Researcher: How does a binder grip a greasy patch bordered by long, positively charged side chains? That is the problem on this anti-sigma-factor antagonist from Methanoregulaceae.

Target: MDLPETTFTLTVAKHDTAAILSVKGRIDATTAGEFEGAINSHIGMGERQIILDLSGLAYISSGGLRVLLATAKKLHSNGDRFVLCGLSVEVQKVMNLAGFTTIFSIYATVSDALAAVSSPK

Starting minibinder: PRRRFRRLSRRERRVFLRLLIRFFRKFGGGSNSFFAVVVRFYLESDEDDEEVEQFLRIVLEFFERLQAGDEESAEEFEEAFEELVEAAQ

Modeller: The binder's second and third helices cover target Leu69, Leu97 and Ile103, beside Arg66 and Lys73. All structures and outcomes here are computed, not measured.

Researcher: The first round mutates the binder with E47W and L56E. Loop residue Glu47 grazes target Lys73 and Lys74; Leu56, in helix 3, meets Leu69. Is the variant predicted to bind more strongly?

Modeller: No, more weakly, with no reliable placement. Burying a charge against target Leu69 may be costly.

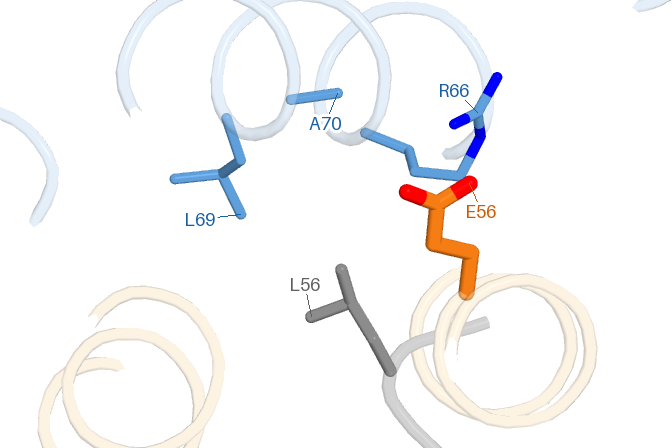
L56E overlaid on the earlier pose near target Arg66 and Leu69, with the old side chain gray, the new orange and target residues blue. These views use one predicted model apiece and draw its polar contacts as dashes; the text follows the consensus of the predictions, so the two can differ.

Researcher: In helix 2, Phe35 touches target Ala98, and Val39 touches Leu69 and Ile103. How do F35Y and V39D change binding?

Modeller: They erode predicted binding severely, leaving the pose uncertain. Both add polarity where the target offers hydrocarbon, a likely mismatch.

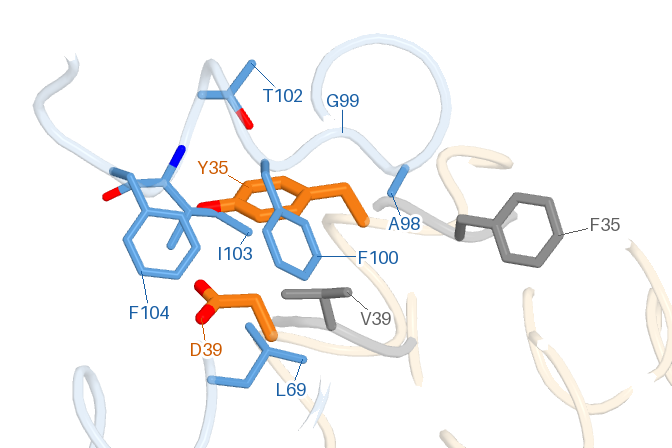
F35Y and V39D overlaid near target Leu69, Ala98 and Ile103.

Researcher: In helix 3, Leu60 contacts target Ser62, Leu65 and Arg66, while Gln67 brushes Val94. Are L60W and Q67W worthwhile?

Modeller: Probably not; predicted binding plunges and no dependable complex emerges. Two bulky rings may not fit.

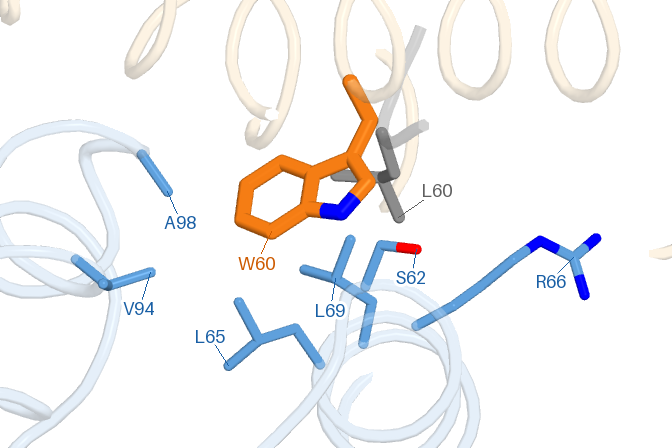
L60W near target Ser62, Leu65 and Arg66.

Researcher: Verdict on F5Q, in a loop without steady target contact, and L60I at that same leucine?

Modeller: Highly detrimental in prediction, with docking unresolved. Isoleucine branches nearer the backbone, so shape may matter, though F5Q could contribute.

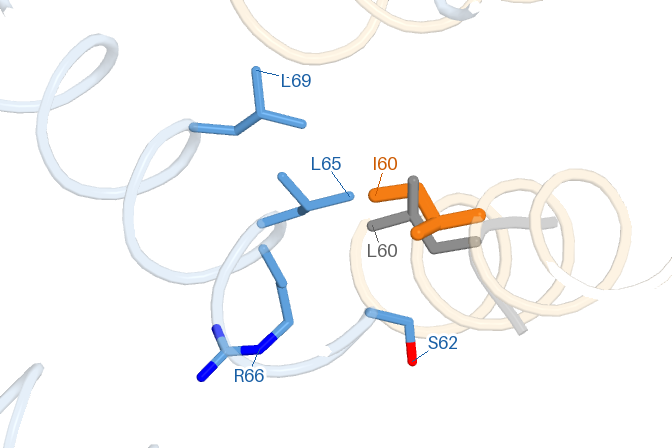
L60I near target Ser62, Leu65 and Arg66.

Researcher: In helix 2, Tyr42 lies against target Leu69, Ala70 and Lys73; Leu43 meets Lys73 and Ile103. Is Y42F with L43H better than the incumbent, worse or the same?

Modeller: Predictions rate it about the same, so the starting design stays. Phe42 keeps those contacts, suggesting the hydroxyl is dispensable. His43 trades target Lys73 for Ala72 and a hydrogen bond to His76.

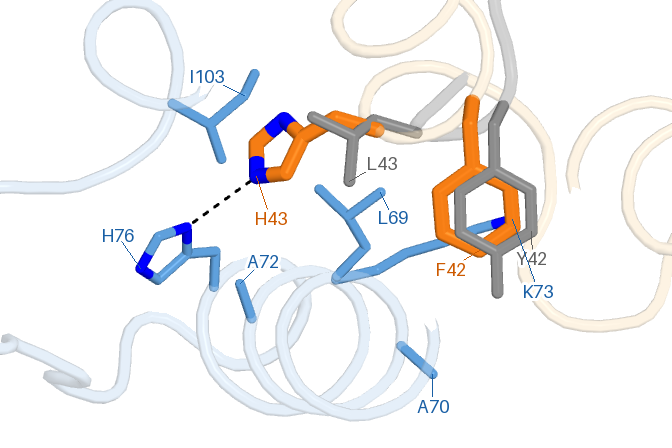
Y42F and L43H near target Leu69, Lys73 and His76.

Researcher: Loop residue Ser45 hydrogen-bonds to target Lys73, and Leu60 sits by Arg66. Do S45Y and L60V strengthen predicted binding?

Modeller: No, it appears far weaker, without a trustworthy pose. Tyrosine could crowd the loop, and valine may lack leucine's reach.

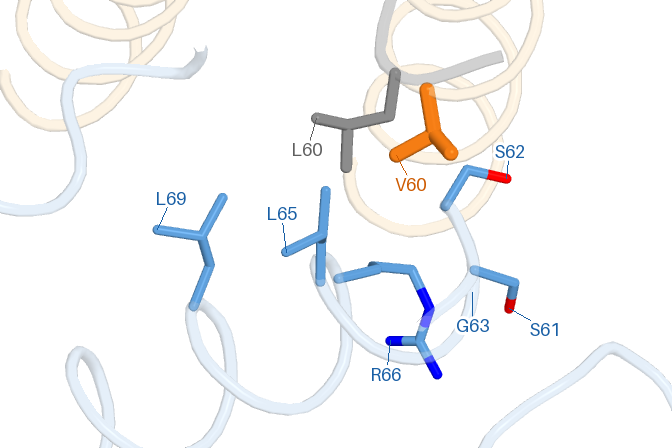
L60V overlaid near target Ser62, Leu65 and Arg66.

Researcher: Asn32, in helix 2, touches target Leu97; Glu53, in helix 3, skims Arg66. What do N32D and E53R do?

Modeller: They sharply erode modelled binding and leave placement doubtful. Plausibly, aspartate suits the target's leucine poorly and the new arginine repels its Arg66.

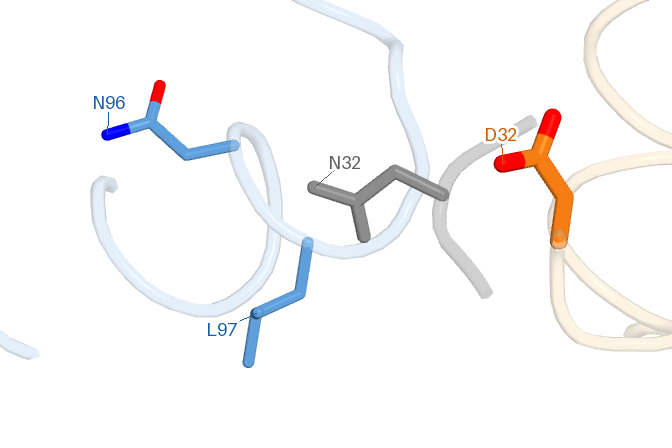
N32D overlaid near target Asn96 and Leu97.

Researcher: Are E53Y and Q67F worth it? The old residues only graze target Arg66 and Val94, respectively.

Modeller: Probably not; a steep fall is predicted, with no settled arrangement. Losing the negative charge near target Arg66 or adding bulk could be responsible.

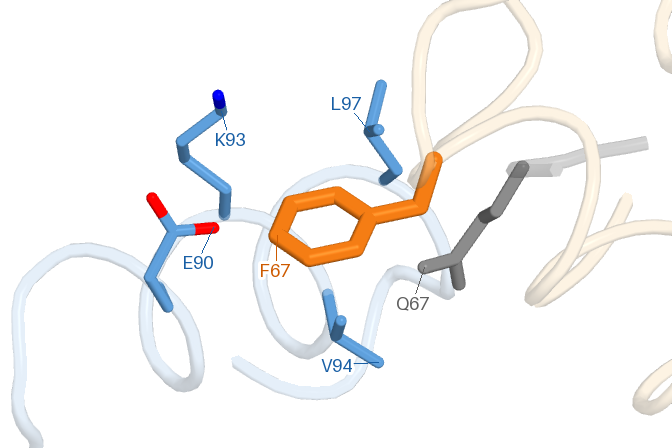
Q67F near target Val94 and Leu97.

Researcher: Verdict on F35I and L43M? Phe35 meets target Ala98; Leu43 meets Lys73 and Ile103.

Modeller: Beneficial in prediction, making this the incumbent. Ile35 keeps its contact, while Met43 adds target Leu69 and Ala72. Its flexible chain may fill the space better, though neither mutation is isolated.

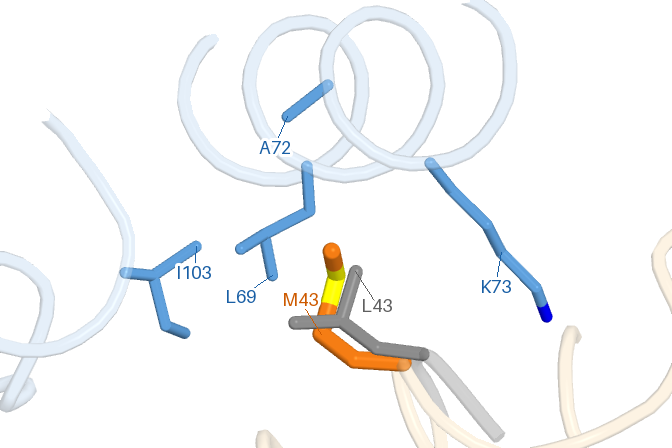
L43M near target Leu69, Ala72, Lys73 and Ile103.

Researcher: Tyr42 covers target Leu69 and Ala70, and it and loop residue Asp46 make backbone hydrogen bonds with Lys73. Better, worse or the same with Y42Q and D46W?

Modeller: Far worse in prediction, and not convincingly docked. Losing the ring that phenylalanine preserved may matter, as may tryptophan's bulk.

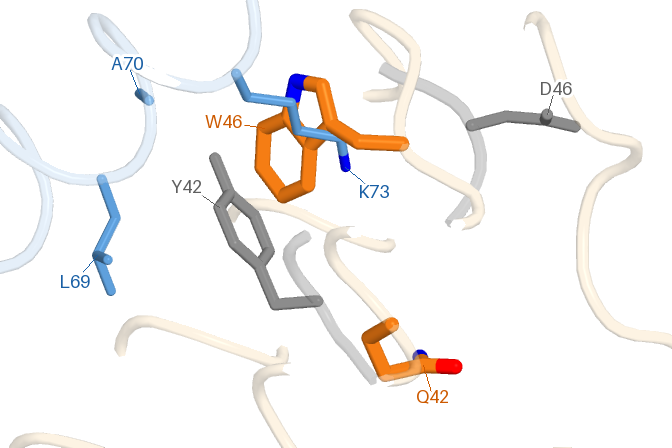
Y42Q and D46W overlaid near target Leu69, Ala70 and Lys73.

Researcher: Are Y42N and L60P, replacing the ring on target Leu69 and the leucine by Arg66, predicted to bind more strongly?

Modeller: No, much more weakly, with the orientation unclear. The ring goes again, and proline probably distorts helix 3.

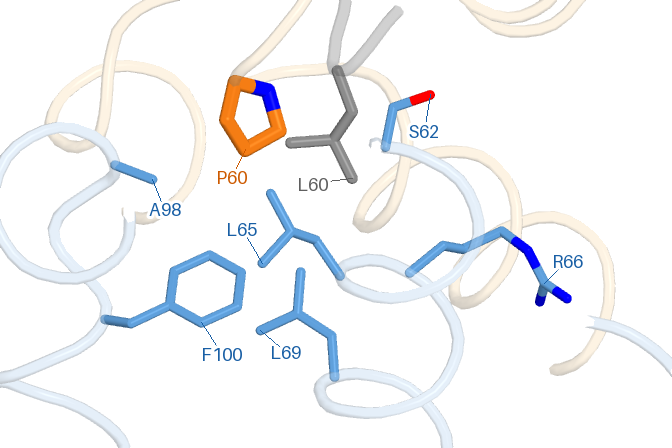
L60P overlaid near target Leu65 and Arg66.

Researcher: Asp46 has its backbone bond to target Lys73; Glu64, in helix 3, hydrogen-bonds to Tyr59 and Ser62. How do D46P and E64Q change binding?

Modeller: They boost predicted binding and are carried forward. Pro46 keeps the backbone bond and may stiffen the loop. Gln64 holds target Ser62 but loses Tyr59. Ser45's side-chain bond and Leu60's contact with target Leu65 also lapse, so contacts alone don't explain the gain.

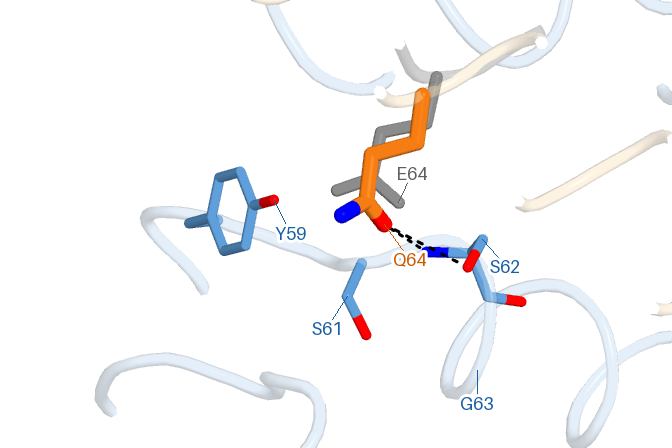
E64Q near target Tyr59, Ser61 and Ser62.

Researcher: Glu47 now rests against target Lys73 and Lys74 and hydrogen-bonds to Ser77, while Glu53 forms a salt bridge with Arg66. Are E47F and E53P worthwhile?

Modeller: Probably not; computed binding drops heavily and the pose becomes unreliable. Both remove acids facing positive charges, a likely cost.

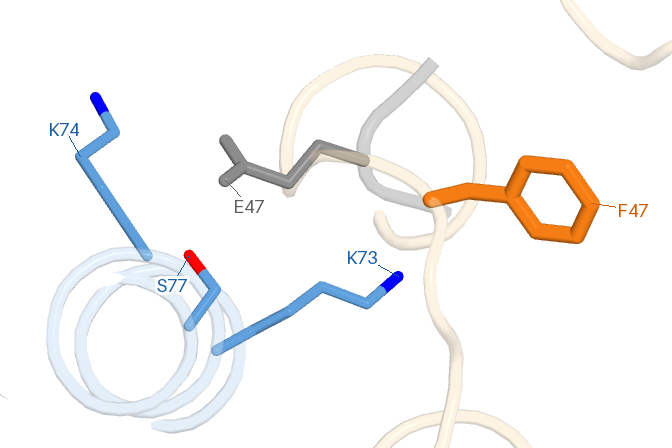
E47F overlaid near target Lys73, Lys74 and Ser77.

Researcher: Verdict on M43L and S45G? Met43 spans target Leu69, Ala72, Lys73 and Ile103; Ser45's backbone bonds to Lys73.

Modeller: Strongly detrimental, by prediction. Leu43 reaches only target Lys73. Gly45 keeps the backbone bond but may loosen the loop, compounding the lost packing.

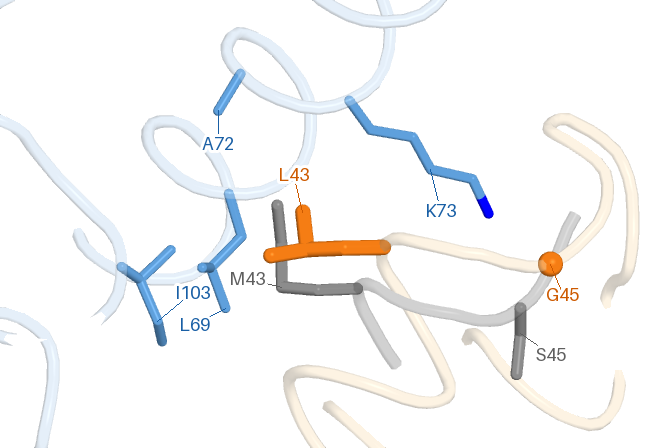
M43L and S45G near target Leu69, Ala72, Lys73 and Ile103.

Researcher: Gln64 bonds to target Ser62, and Gln67 brushes Val94 and Leu97. How does Q64E with Q67R compare?

Modeller: About the same in prediction, so the incumbent stays. Glu64 regains target Tyr59, and Arg67 only skims Val94. Either acid or amide seems to serve at 64.

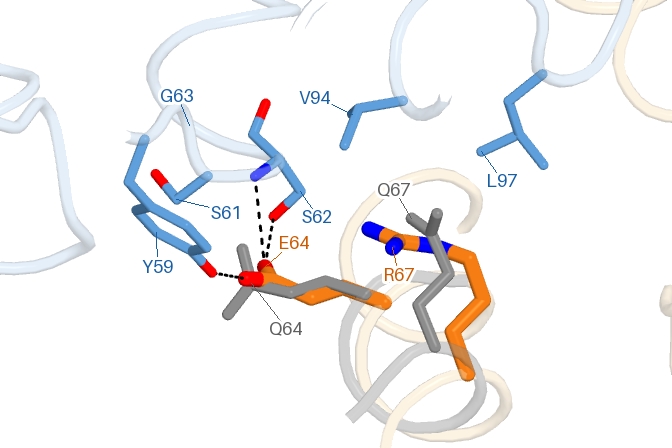
Q64E and Q67R near target Tyr59, Ser62 and Val94.

Researcher: Ser45 and Pro46 both make backbone bonds to target Lys73. Do S45T and P46V improve predicted binding?

Modeller: No, it appears far weaker, with no credible placement. Side chains branching near the backbone may disfavor the loop's shape.

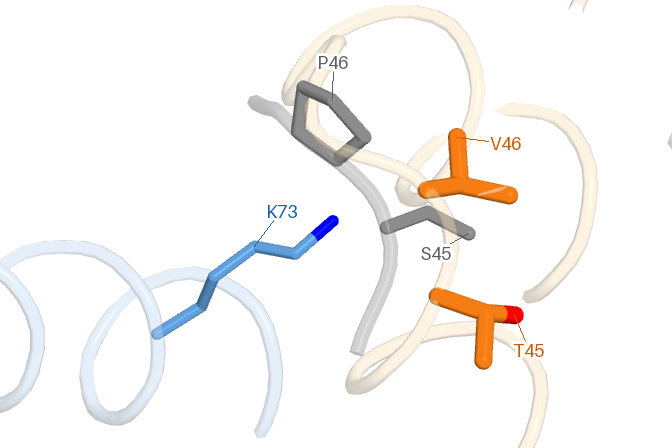
S45T and P46V overlaid near target Lys73.

Researcher: Glu53 pairs with target Arg66; the binder's loop residue Ala74 has no lasting contact. What do E53D and A74L do?

Modeller: They boost modelled binding, giving a new incumbent. Asp53 keeps the salt bridge, and Leu74 makes no steady contact. A shorter acid might lose less freedom on pairing, but the contacts don't settle the cause.

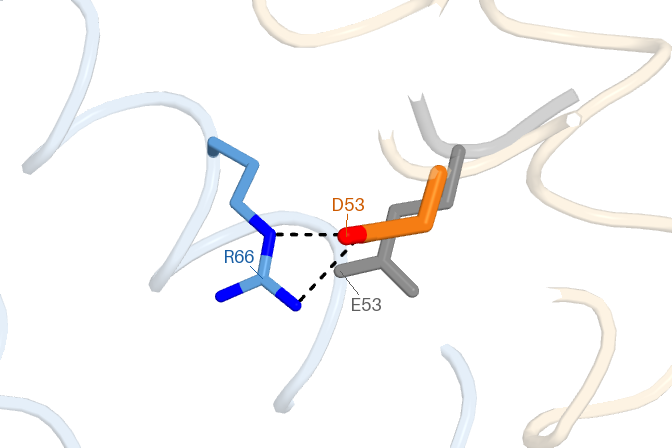
E53D beside target Arg66.

Researcher: Are A68V, in helix 3, and Q89A, at the tail, worth it? Neither old residue steadily touches the target.

Modeller: Not for binding; no change is expected, and neither is kept. The replacements also stay clear of the target.

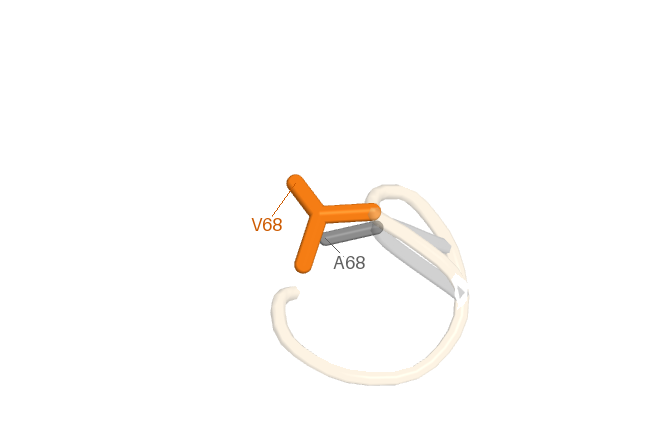
A68V, with no target residue close enough to draw.

Researcher: Verdict on F16P, in helix 1, and G69E, in a binder loop, both at positions off the interface?

Modeller: Very detrimental in prediction. Neither gains steady contact, although Ser45's side-chain bond to target Lys73 and Leu60's contact with Leu65 return. Contacts don't explain the fall; proline or the lost glycine may strain the fold.

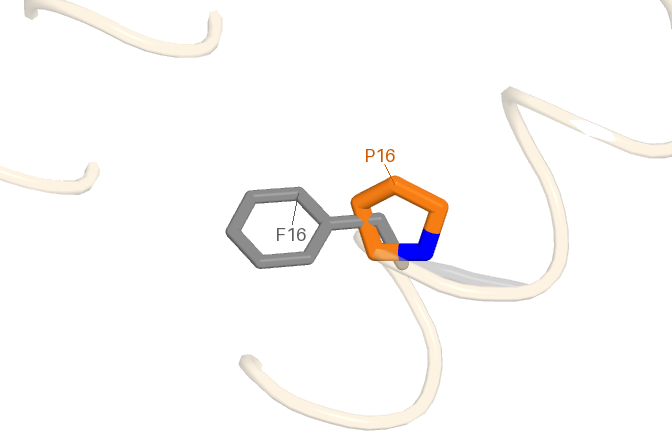
F16P, with no target residue close enough to draw.

Researcher: Which design is best overall?

Modeller: The one carrying F35I, L43M, D46P, E53D, E64Q and A74L. Its interface is confidently modelled, and its predicted binding far exceeds the start's.

Final binder: PRRRFRRLSRRERRVFLRLLIRFFRKFGGGSNSFIAVVVRFYMESPEDDEEVDQFLRIVLEFFQRLQAGDEESLEEFEEAFEELVEAAQ

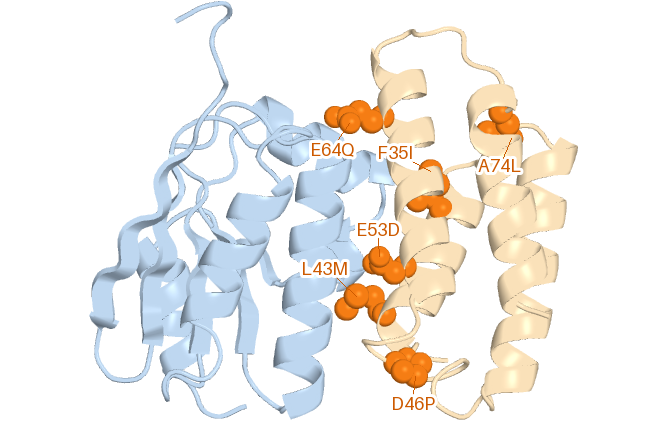
The final complex, target pale blue and binder pale orange, with changed side chains as orange spheres.

Researcher: What does this target want?

Modeller: The predictions favor hydrophobic cover for target Leu69, from binder Val39, an aromatic ring at 42, Met43 and Leu56, with Phe63 against target Leu97. Leu60 looks best left alone, since every variant replacing it falls sharply.

Around that core, they favor acids at 47 and 53 facing the target's lysines and Arg66, glutamine or glutamate at 64 for target Ser62, and a Ser45–Pro46 loop beside target Lys73. They disfavor charges against the greasy patch, new bulky rings at its edges and prolines within helices. Because mutations come in pairs, each single-position preference remains an inference.